# Reading a Strand-Edge Interface: Lecture Notes on a Minibinder

The residue to look for first at this site is a tryptophan. It offers a broad, flat aromatic surface, and it sits in a strand between a lysine and a glutamate, with a proline just beyond. A binder here must deal with a greasy ring, charges of both signs and a good deal of exposed backbone, all within a few residues.

The target is a protein annotated as a glutathione S-transferase from Alphaproteobacteria; the sequence shown may be one domain of it. The binder is a minibinder of 87 residues. Nothing here was measured in a laboratory: the structures are computed, and each effect is called from how a structure prediction model judges the interface.

Target sequence: MPARALTRRLAAGITAPMVIYKIFRAPEAEAFDRDKTSRGAPVDLSDGYIHFSTRAQLEQTLAKHFAQETGLVLLALEADGLGPELKWEPSRGGQLFPHLYRPLEIADVLWSAPIEDGPGGHVLPARAGTDAGGDAAQTSASARNGESG

Starting binder sequence: MSEEERELREEIRRYLREGKLKYRKIKDEDDGIEYYAYVLQLKGGAVAFLLFKEDLERGKAVAQFSDGRKLELPLEEFKEYLKEVKQ

Predicted starting complex, target first:
């Protein structure tokens, strides 16, 4: 059995840390920066857990829940670092969505950046282009036909 | 089977050894269709075995990974996985 094939597969990212994302509106981000902890946006409080998106889910989240809103802030978090209160739960279409059953702490955040606005709508920070930290394959015509998150 | 499918099955076996199986009944928020899922959680990820009625009628289940990848499985293979972890 070739050890090199297994090493290449592992190095190619099956074991790479997954980055997940939270979108805050400006007042929510400001409160988080001030308080160093957050129980989430109003929808998170209502549902009893903080909603996150994977990179693949992020555009559908923006389209379904933040259309035409400005002043948005993107937070990136490493899923492994959030502990056992992070649950992956099936939702629409069988997709697994990350849900956090505790407050978010400022120390949980890898980075934050504004979500800018362009002619085609929201423009994600370049850092969010890939979960592996490299350039993302971007298309200006990407379909936004994802299901609601 | 393809190399990708083999890799996904190896990953499923890791979840089976190290994870804890949880059973869920889900009502889809958009269309109201109910389905069942068995979810294996580990640090940083999960795999769910999705049991949609149409797939079951074809003798299939779907393994849905938290990173978005999917693997369609023969139902017999899924049943063997259940025997390995038994709730």
């Amino acid at each position: 059995m070739p050890a090199r094939a297994l090493t290449r597969r592992l190095a190619a990212g099956i074991t790479a840390p997954m980055v997940i994302y939270k979108i805050f509106r400006a007042p929510e981000a400001e409160a988080f920066d001030r308080d160093k902890t957050s129980r989430g946006a109003p929808v998170d409080l209502s549902d009893g857990y903080i909603h996150f998106s994977t990179r693949a889910q992020l555009e559908q989240t923006l389209a379904k829940h933040f259309a035409q809103e400005t002043g948005l802030v993107l937070l990136a978090l490493e899923a492994d670092g959030l502990g056992p209160e992070l649950k992956w739960e099936p939702s629409r279409g069988g997709q697994l969505f990350p849900h956090l059953y505790r407050p978010l702490e400022i120390a949980d955040v890898l980075w934050s950046a504004p979500i800018e606005d362009g002619p085609g709508g929201h423009v994600l920070p370049a850092r969010a282009g890939t979960d592996a930290g490299g350039d993302a394959a971007q298309t200006s015509a990407s379909a936004r036909n994802g299901e609601s998150g | 089977m393809s190399e990708e499918e083999r890799e996904l099955r190896e990953e499923i076996r890791r979840y089976l050894r190290e994870g804890k199986l949880k059973y869920r009944k889900i009502k889809d928020e958009d269309d109201g269709i109910e389905y069942y899922a068995y979810v294996l959680q580990l640090k940083g990820g999960a795999v769910a075995f999705l049991l949609f009625k149409e797939d079951l009628e074809r003798g299939k289940a779907v393994a849905q990974f938290s990173d978005g990848r999917k693997l369609e499985l023969p139902l017999e293979e899924f049943k063997e996985y259940l025997k390995e972890v038994k709730q």

## The site and the starting design

The tryptophan is the target's Trp88. Around it run Leu86, Lys87, Glu89, Pro90, Ser91 and Arg92, then Gly93, Gly94, Gln95 and Leu96. Asp80, in a helix, marks one edge of the site.

In the starting model, the binder's Gln41, Ala46 and Ser66 lie against Trp88. Ile26 and Val39 cover Pro90, while Asp28, Glu29 and Asp30 gather around Arg92. Lys43 and Gly44 sit at Asp80, and Ala48 and Gln64 reach Leu96. This design is the first baseline.

## The Arg92 loop and the neighbouring strands

Trial 1 makes E29Q + G45D + A46E, one edit in the loop after strand 1 and two in strand 3. In this binder, the trio is predicted to reduce binding by a large margin, so the baseline stands. Before the edits, Glu29 forms a salt bridge with Arg92, Ala46 rests on Trp88 and Gly45 grazes the same ring. Afterwards the model finds no placement it trusts, so the new contacts cannot be read. Glutamine gives up the charge that faced Arg92, which may contribute, but the three edits cannot be separated.

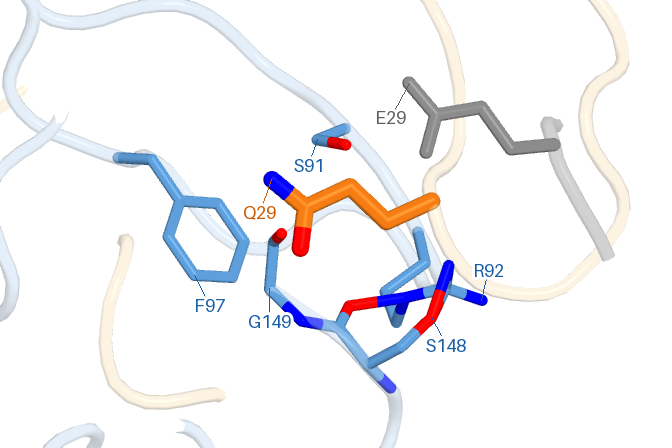
Close-up of E29Q laid onto the earlier design's pose, with the old side chain gray, the new one orange and the target's residues, including Ser91 and Arg92, blue. Dashes in these pictures mark polar contacts in a single prediction; the discussion ignores those that don't recur across predictions.

Trial 2 makes L40F, in strand 2 of the binder. Introducing L40F is predicted to lower binding to the target severely, and the edit is not kept. Leu40 has no lasting contact with the target, and with phenylalanine the model no longer settles on a reliable pose. The contacts therefore do not explain the result. Phenylalanine is bulkier than leucine, so a disturbance within the binder is possible, but that is only a guess.

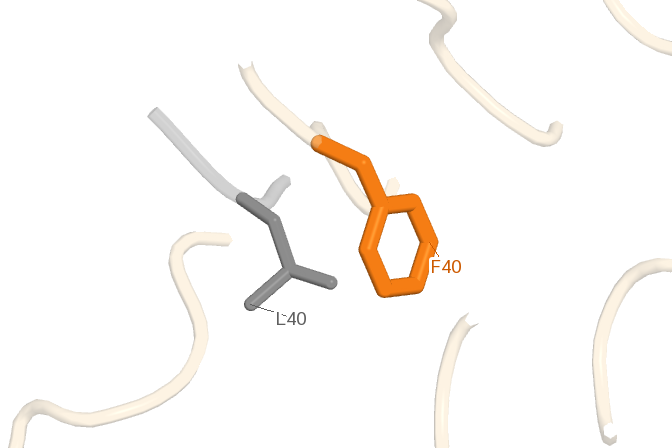
Close-up of L40F laid onto the earlier design's pose, with no target residue near enough to be drawn.

Trial 3 makes E29Y, returning to the loop near Arg92. Once E29Y is made, the binder is predicted to grip the target about as tightly as the baseline does, and the baseline is retained. Tyrosine has no charge to replace the salt bridge with Arg92, and it finds no lasting contact of its own. The pose shifts, however, and the side chain of Gln41 gains a hydrogen bond to the backbone of Leu86. That gain may offset the loss.

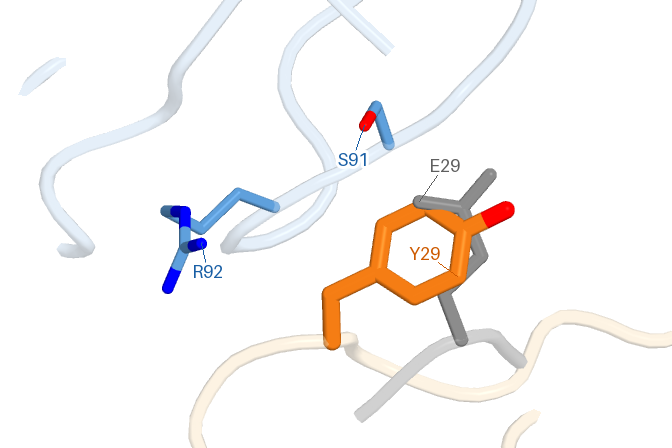
Close-up of E29Y beside the target's Ser91 and Arg92.

## Pro90, Leu96 and the turn at Asp80

Trial 4 makes V39E, in strand 2 opposite Pro90. In the presence of V39E, predicted binding to the target appears greatly diminished, and valine stays. Val39 lies against Pro90, a contact between two nonpolar side chains. With glutamate the model gives no dependable pose. A likely reason is that a charged side chain is a poor partner for proline's nonpolar ring.

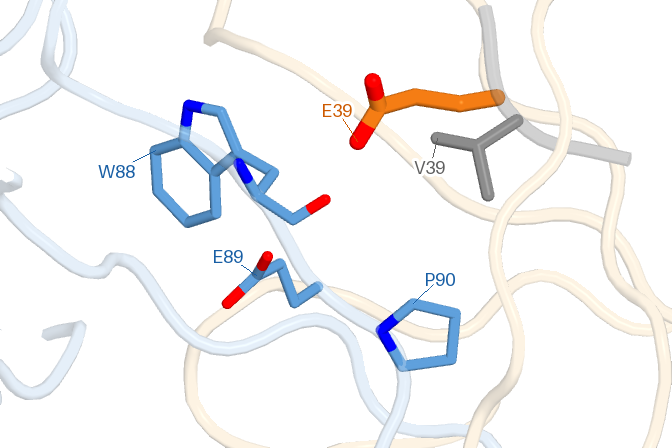
Close-up of V39E laid onto the earlier design's pose, near the target's Trp88, Glu89 and Pro90.

Trial 5 makes Q64Y, in strand 4 near Leu96. In this binder, Q64Y is predicted to reduce binding heavily, and the edit is dropped. Gln64 rests against Leu96 in the baseline; the tyrosine version has no trustworthy placement to compare. Tyrosine is considerably larger than glutamine, so it may not fit the space available here.

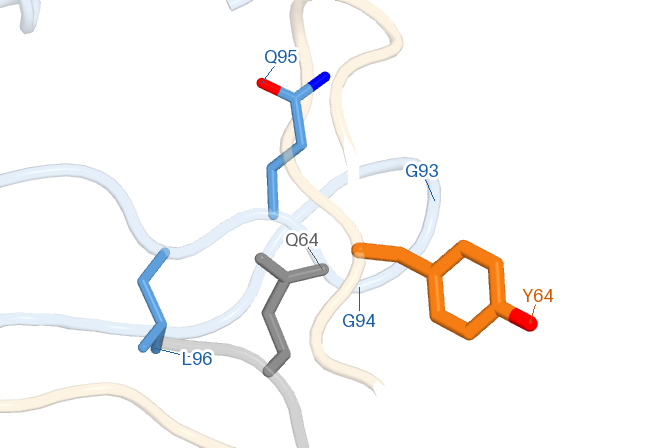
Close-up of Q64Y laid onto the earlier design's pose, near the target's Gly93, Gly94, Gln95 and Leu96.

Trial 6 makes G44S, in the loop joining strands 2 and 3. Introducing G44S is predicted to lower binding to the target by a wide margin, so glycine remains. Gly44 uses its own backbone to hydrogen-bond with Asp80. Serine also has a backbone, but the model cannot place the variant reliably. Even a small added side chain may be too much at this close approach.

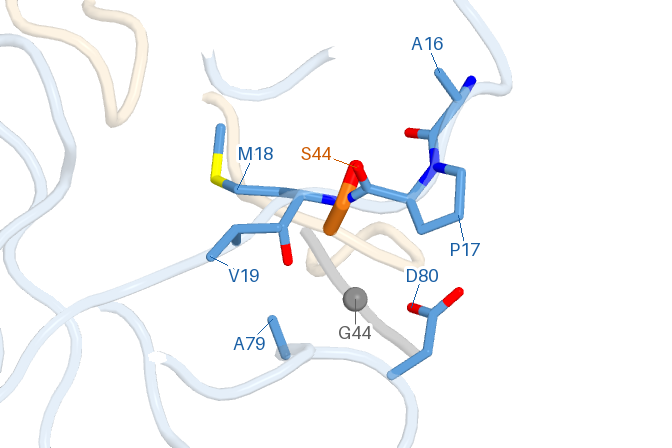
Close-up of G44S laid onto the earlier design's pose, near the target's Pro17, Met18 and Asp80.

## Strand 1 alongside Trp88 and Pro90

Trial 7 makes K22Y, in strand 1 of the binder. Once K22Y is made, the binder is predicted to grip the target more tightly than the baseline does, and this design becomes the new baseline. Lys22 had no lasting contact. The side chain of Tyr22 hydrogen-bonds to the backbone of Trp88, and in the shifted pose Gln41 also bonds to the backbone of Leu86. Tyrosine pairs an aromatic ring with a polar group, which plausibly suits this mixed surface.

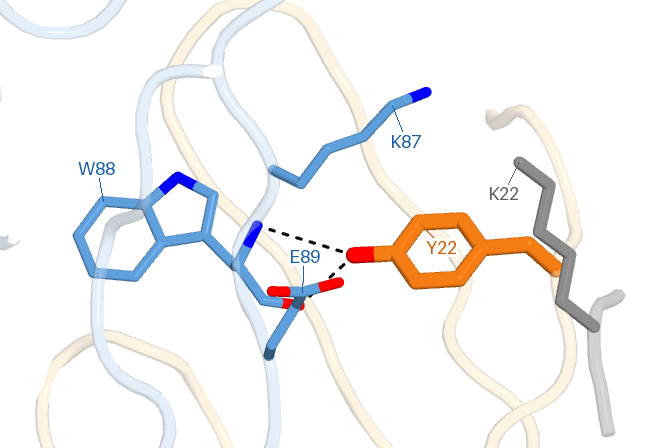
Close-up of K22Y beside the target's Lys87, Trp88 and Glu89.

Trial 8 makes Y22F + Q41S + L42K, one edit in strand 1 and two in strand 2. In the presence of these three, predicted binding to the target appears diminished, and none is carried forward. Phe22 only grazes Trp88, having no polar group to keep the hydrogen bond. Gln41 had bonded to the backbone of both Leu86 and Trp88; the shorter Ser41 holds nothing steadily. Residue 42 has no lasting contact either way. The lost hydrogen bonds may explain the drop, though the share of each edit is unknown.

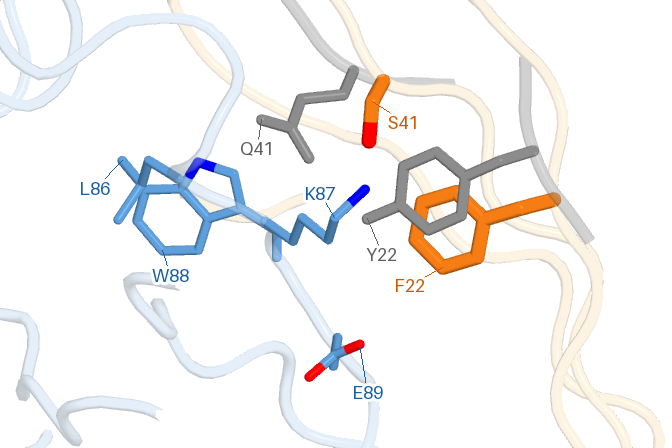
Close-up of Y22F and Q41S beside the target's Leu86, Lys87, Trp88 and Glu89.

Trial 9 makes I26R, in strand 1 near Pro90. In this binder, I26R is predicted not to alter binding appreciably, and the baseline keeps its isoleucine. Arg26 still lies against Pro90 and adds a side-chain hydrogen bond to that residue's backbone. As the pose shifts, Arg24 reaches Pro90 while Val39 leaves it. The gains and the loss may roughly cancel.

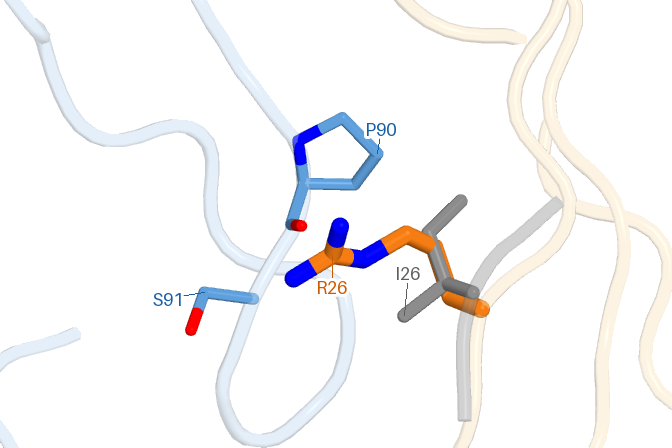
Close-up of I26R beside the target's Pro90 and Ser91.

Trial 10 makes I26R + V39I + D55Y, in strand 1, strand 2 and helix 2. Introducing the trio is predicted to raise binding to the target, and all three edits enter the new baseline. Arg26 now forms a salt bridge with Glu89 and bonds to the backbone of Pro90. Ile39 makes only light contact with Trp88 and Pro90, and residue 55 has no lasting contact before or after. Elsewhere, Gly44 regains its backbone bond to Asp80 and Gln64 meets Gly94 and Leu96, while Asp28 and Asp30 lose contacts, including Asp30's salt bridge with the target's Lys64. The opposite charges of Arg26 and Glu89 may help. Still, I26R alone was neutral on the previous baseline, and V39I and D55Y were never tried singly.

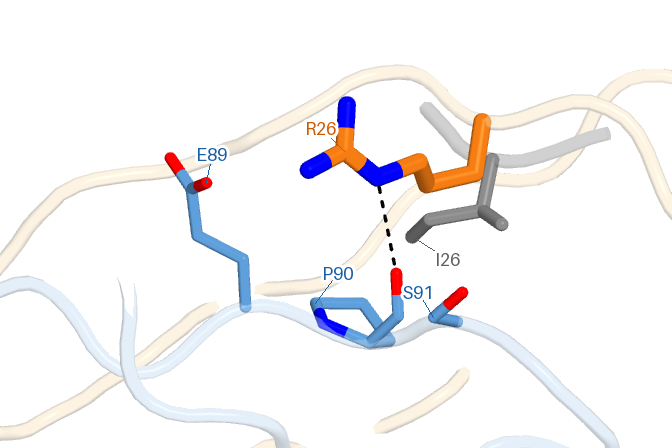
Close-up of I26R, as made in the three-edit variant, beside the target's Glu89, Pro90 and Ser91.

## Glu89 and the strand backbone

Trial 11 makes R24D, in strand 1 opposite Glu89. Once R24D is made, the binder is predicted to grip the target far more loosely than the baseline does, so arginine is kept. Arg24 forms a salt bridge with Glu89; Asp24 has no steady contact. The pose moves, and the hydrogen bonds from Tyr22 to Trp88 and from Gln41 to Leu86 disappear. New contacts from Asp28 to Gly93 and from Asp30 to Arg92 do not make up for this. The simplest inference is charge: aspartate and glutamate are both negative and repel.

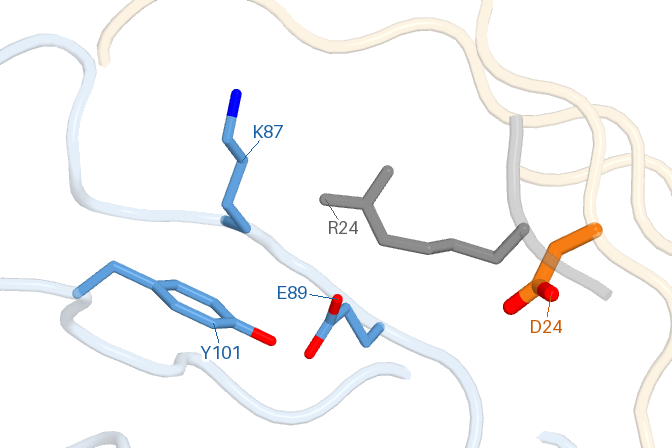
Close-up of R24D beside the target's Lys87, Glu89 and Tyr101.

Trial 12 makes K70S, in strand 5 of the binder. In the presence of K70S, predicted binding to the target appears unaffected, and lysine is retained. Neither side chain has a lasting contact with the target. The pose shifts somewhat, but a position away from the interface would be expected to matter little.

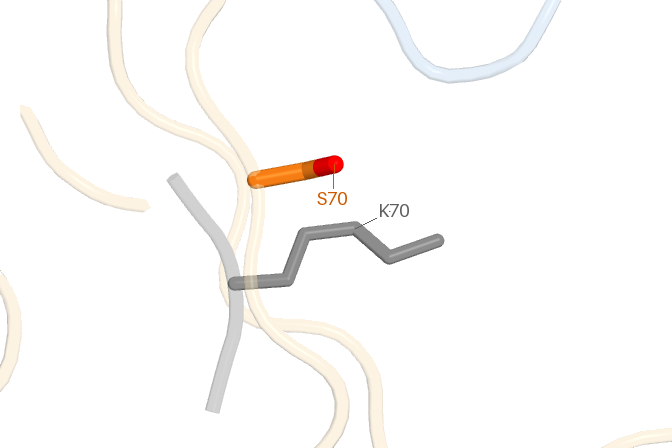
Close-up of K70S, with no target residue near enough to be drawn.

Trial 13 makes Q41T, in the middle of strand 2. In this binder, Q41T is predicted to reduce binding drastically, and glutamine stays. Gln41 hydrogen-bonds to the backbone of Leu86 and Trp88 and rests against the tryptophan. Thr41 keeps no steady contact. Threonine is polar too, but shorter, so it probably cannot reach what glutamine reaches.

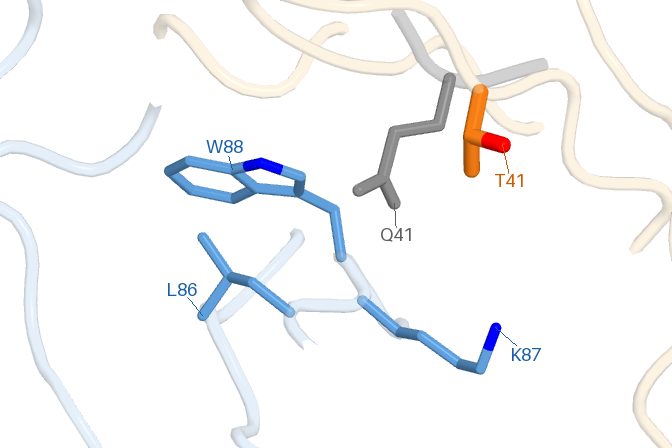
Close-up of Q41T beside the target's Leu86, Lys87 and Trp88.

## The end of strand 2 and the strands behind it

Trial 14 makes L42K, in strand 2 close to the turn at Asp80. Introducing L42K is predicted to raise binding to the target, and the lysine joins the new baseline. Leu42 had no lasting contact; Lys42 just reaches Asp80, while Gln64 loses its contact with Leu96. Attraction between lysine's positive charge and the aspartate may contribute, although so faint a contact explains the gain only in part.

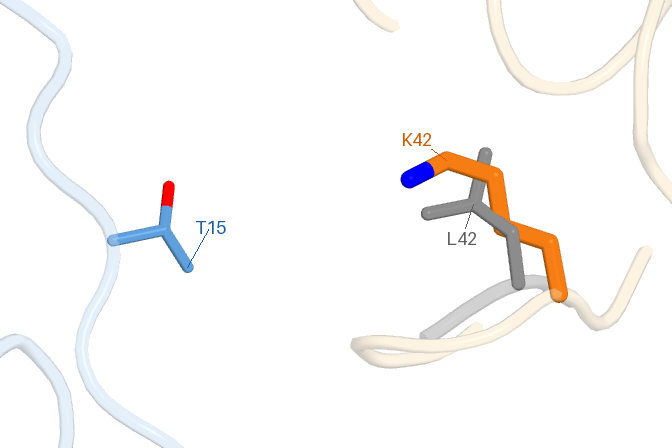
Close-up of L42K beside the target's Thr15.

Trial 15 makes K70S, now on the design carrying Lys42. Once K70S is made, the binder is predicted to grip the target about as tightly as the baseline does, and the baseline is unchanged. Residue 70 again has no steady contact, as lysine or as serine, which fits a position with little direct say in binding.

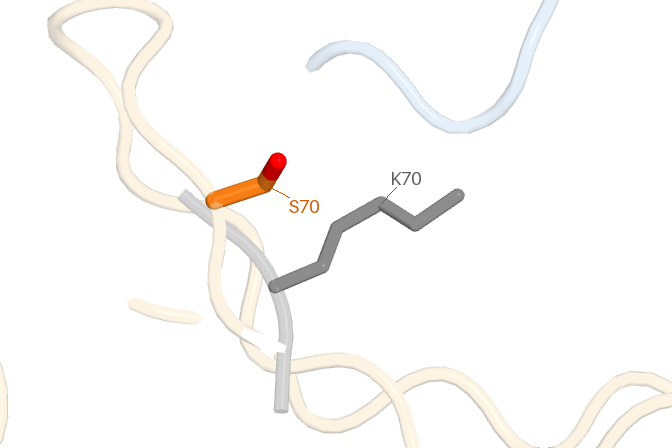
Close-up of K70S on the later baseline, with no target residue near enough to be drawn.

Trial 16 makes E29D + A37Y + K43H, in the loop near Arg92, strand 2 and the turn near Asp80. In the presence of the trio, predicted binding to the target appears severely diminished, and all three edits are set aside. In the baseline, Glu29 lightly touches Arg92, Ala37 lies against Pro90 and Lys43 sits on Asp80. The variant has no reliable pose. Tyrosine is far larger than the alanine it replaces and may crowd Pro90, but no single edit can be blamed.

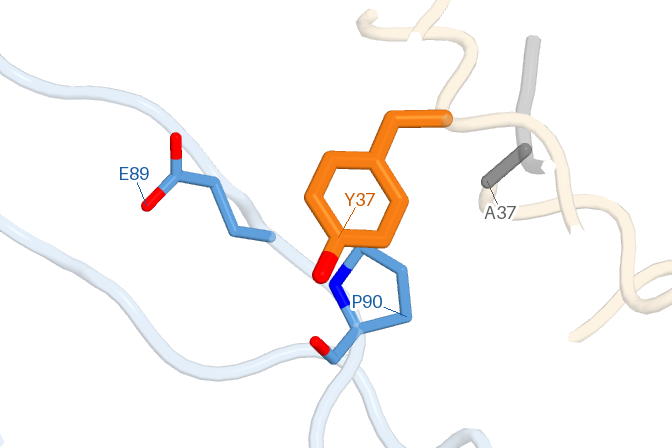
Close-up of A37Y laid onto the earlier design's pose, near the target's Glu89 and Pro90.

Trial 17 makes V62I, in strand 4. In this binder, V62I is predicted to leave binding essentially unaltered, and valine remains. Neither residue has a lasting contact with the target. The swap is also mild, exchanging one nonpolar side chain for a slightly larger one.

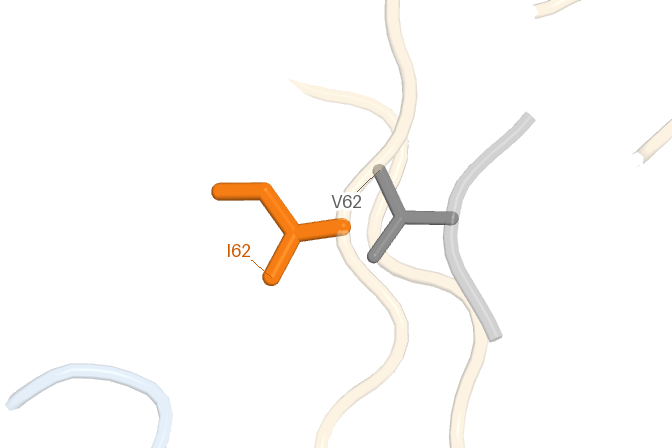
Close-up of V62I, with no target residue near enough to be drawn.

## Pro90, Asp80 and strand 2 revisited

Trial 18 makes R26N + K43I + F65M, in strand 1, the loop near Asp80 and strand 4. Introducing the trio is predicted to lower binding to the target markedly, by a large step, and the baseline holds. Asn26 keeps both the backbone hydrogen bond and the contact at Pro90. Ile43 still touches Asp80 and adds Gly83 and Pro84, and residue 65 grazes Leu96 as before. The losses lie elsewhere: Gly44's backbone bond to Asp80 and Ser66's contact with Leu96. Isoleucine also lacks the charge that lysine offers Asp80, a possible factor that this combination cannot isolate.

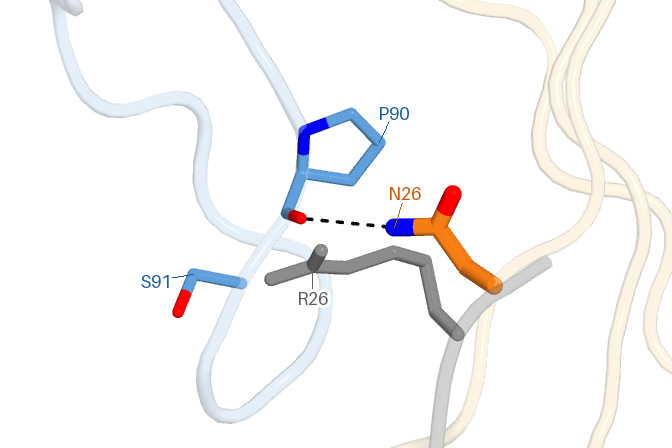
Close-up of R26N beside the target's Pro90 and Ser91.

Trial 19 makes L40F, the strand 2 edit already seen on the starting design. Once L40F is made here, the binder is predicted to grip the target about as tightly as the baseline does, and leucine is kept. Residue 40 has no steady contact, though Gln64 regains Leu96. The contacts do not show why this edit is harmless here and was so costly earlier; the surrounding sequence has changed in between.

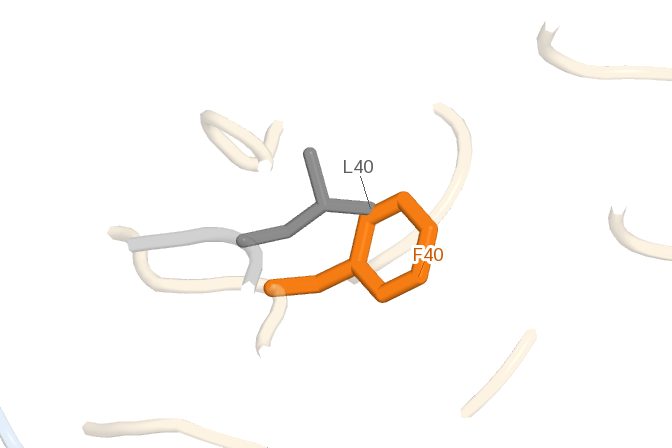
Close-up of L40F on the later baseline, with no target residue near enough to be drawn.

## The finished design

The overall best is the baseline set by L42K. It differs from the start by K22Y + I26R + V39I + L42K + D55Y, and its predicted binding is far better than that of the starting design.

Final binder sequence: MSEEERELREEIRRYLREGKLYYRKRKDEDDGIEYYAYILQKKGGAVAFLLFKEYLERGKAVAQFSDGRKLELPLEEFKEYLKEVKQ

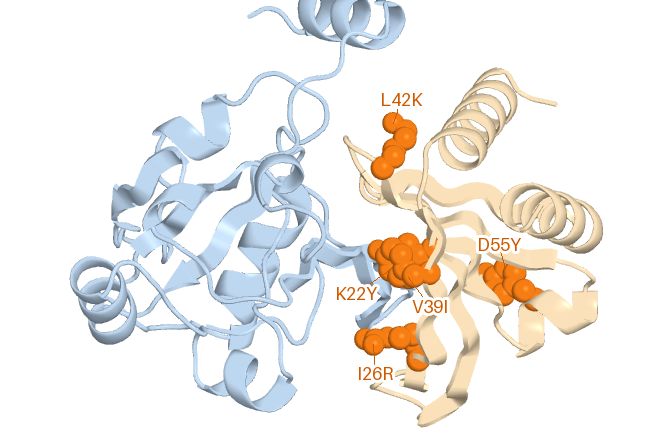
The whole final complex, with the target pale blue, the binder pale orange and the side chains that differ from the start shown as orange spheres.

## What this target wants from a binder

The predictions favor a binder that reads the strand around Trp88 through both its backbone and its side chains. Position 41 calls for a long polar side chain: glutamine reaches the backbone of Leu86 and Trp88, threonine alone is very costly, and serine appears only in a weaker combination. Position 22 favors tyrosine over lysine. Phenylalanine there was tried only alongside other edits, so the value of the hydroxyl is likely but not isolated.

Next to Trp88, Glu89 favors a positive partner. Arginine at position 24 is strongly preferred to aspartate. Arginine at 26 is compatible with the best design, but it was neutral alone, and asparagine was tested only within a losing trio. Around Pro90, position 39 favors a nonpolar side chain: glutamate is very costly, while isoleucine belongs to a successful combination. Alanine at 37 is a sensible choice to keep, though tyrosine there was never tested alone.

At Asp80, the predictions favor glycine at 44 and lysine at 42. Lysine at 43 also looks suitable, since both replacements came in losing trios, but neither was isolated. Near Leu96, glutamine at 64 is much preferred to tyrosine, even though its contact with Leu96 comes and goes. The salt bridge from Glu29 to Arg92 seems dispensable, since tyrosine there held its ground.

What to avoid, then, is negative charge facing Glu89 or Pro90, bulk where the fit is close, and short side chains where a long one reaches the backbone. Positions 62 and 70 appear tolerant of the changes tried. Position 40 carries a last lesson: an edit's predicted effect belongs to the design in which it is made, and is worth testing again when that design changes.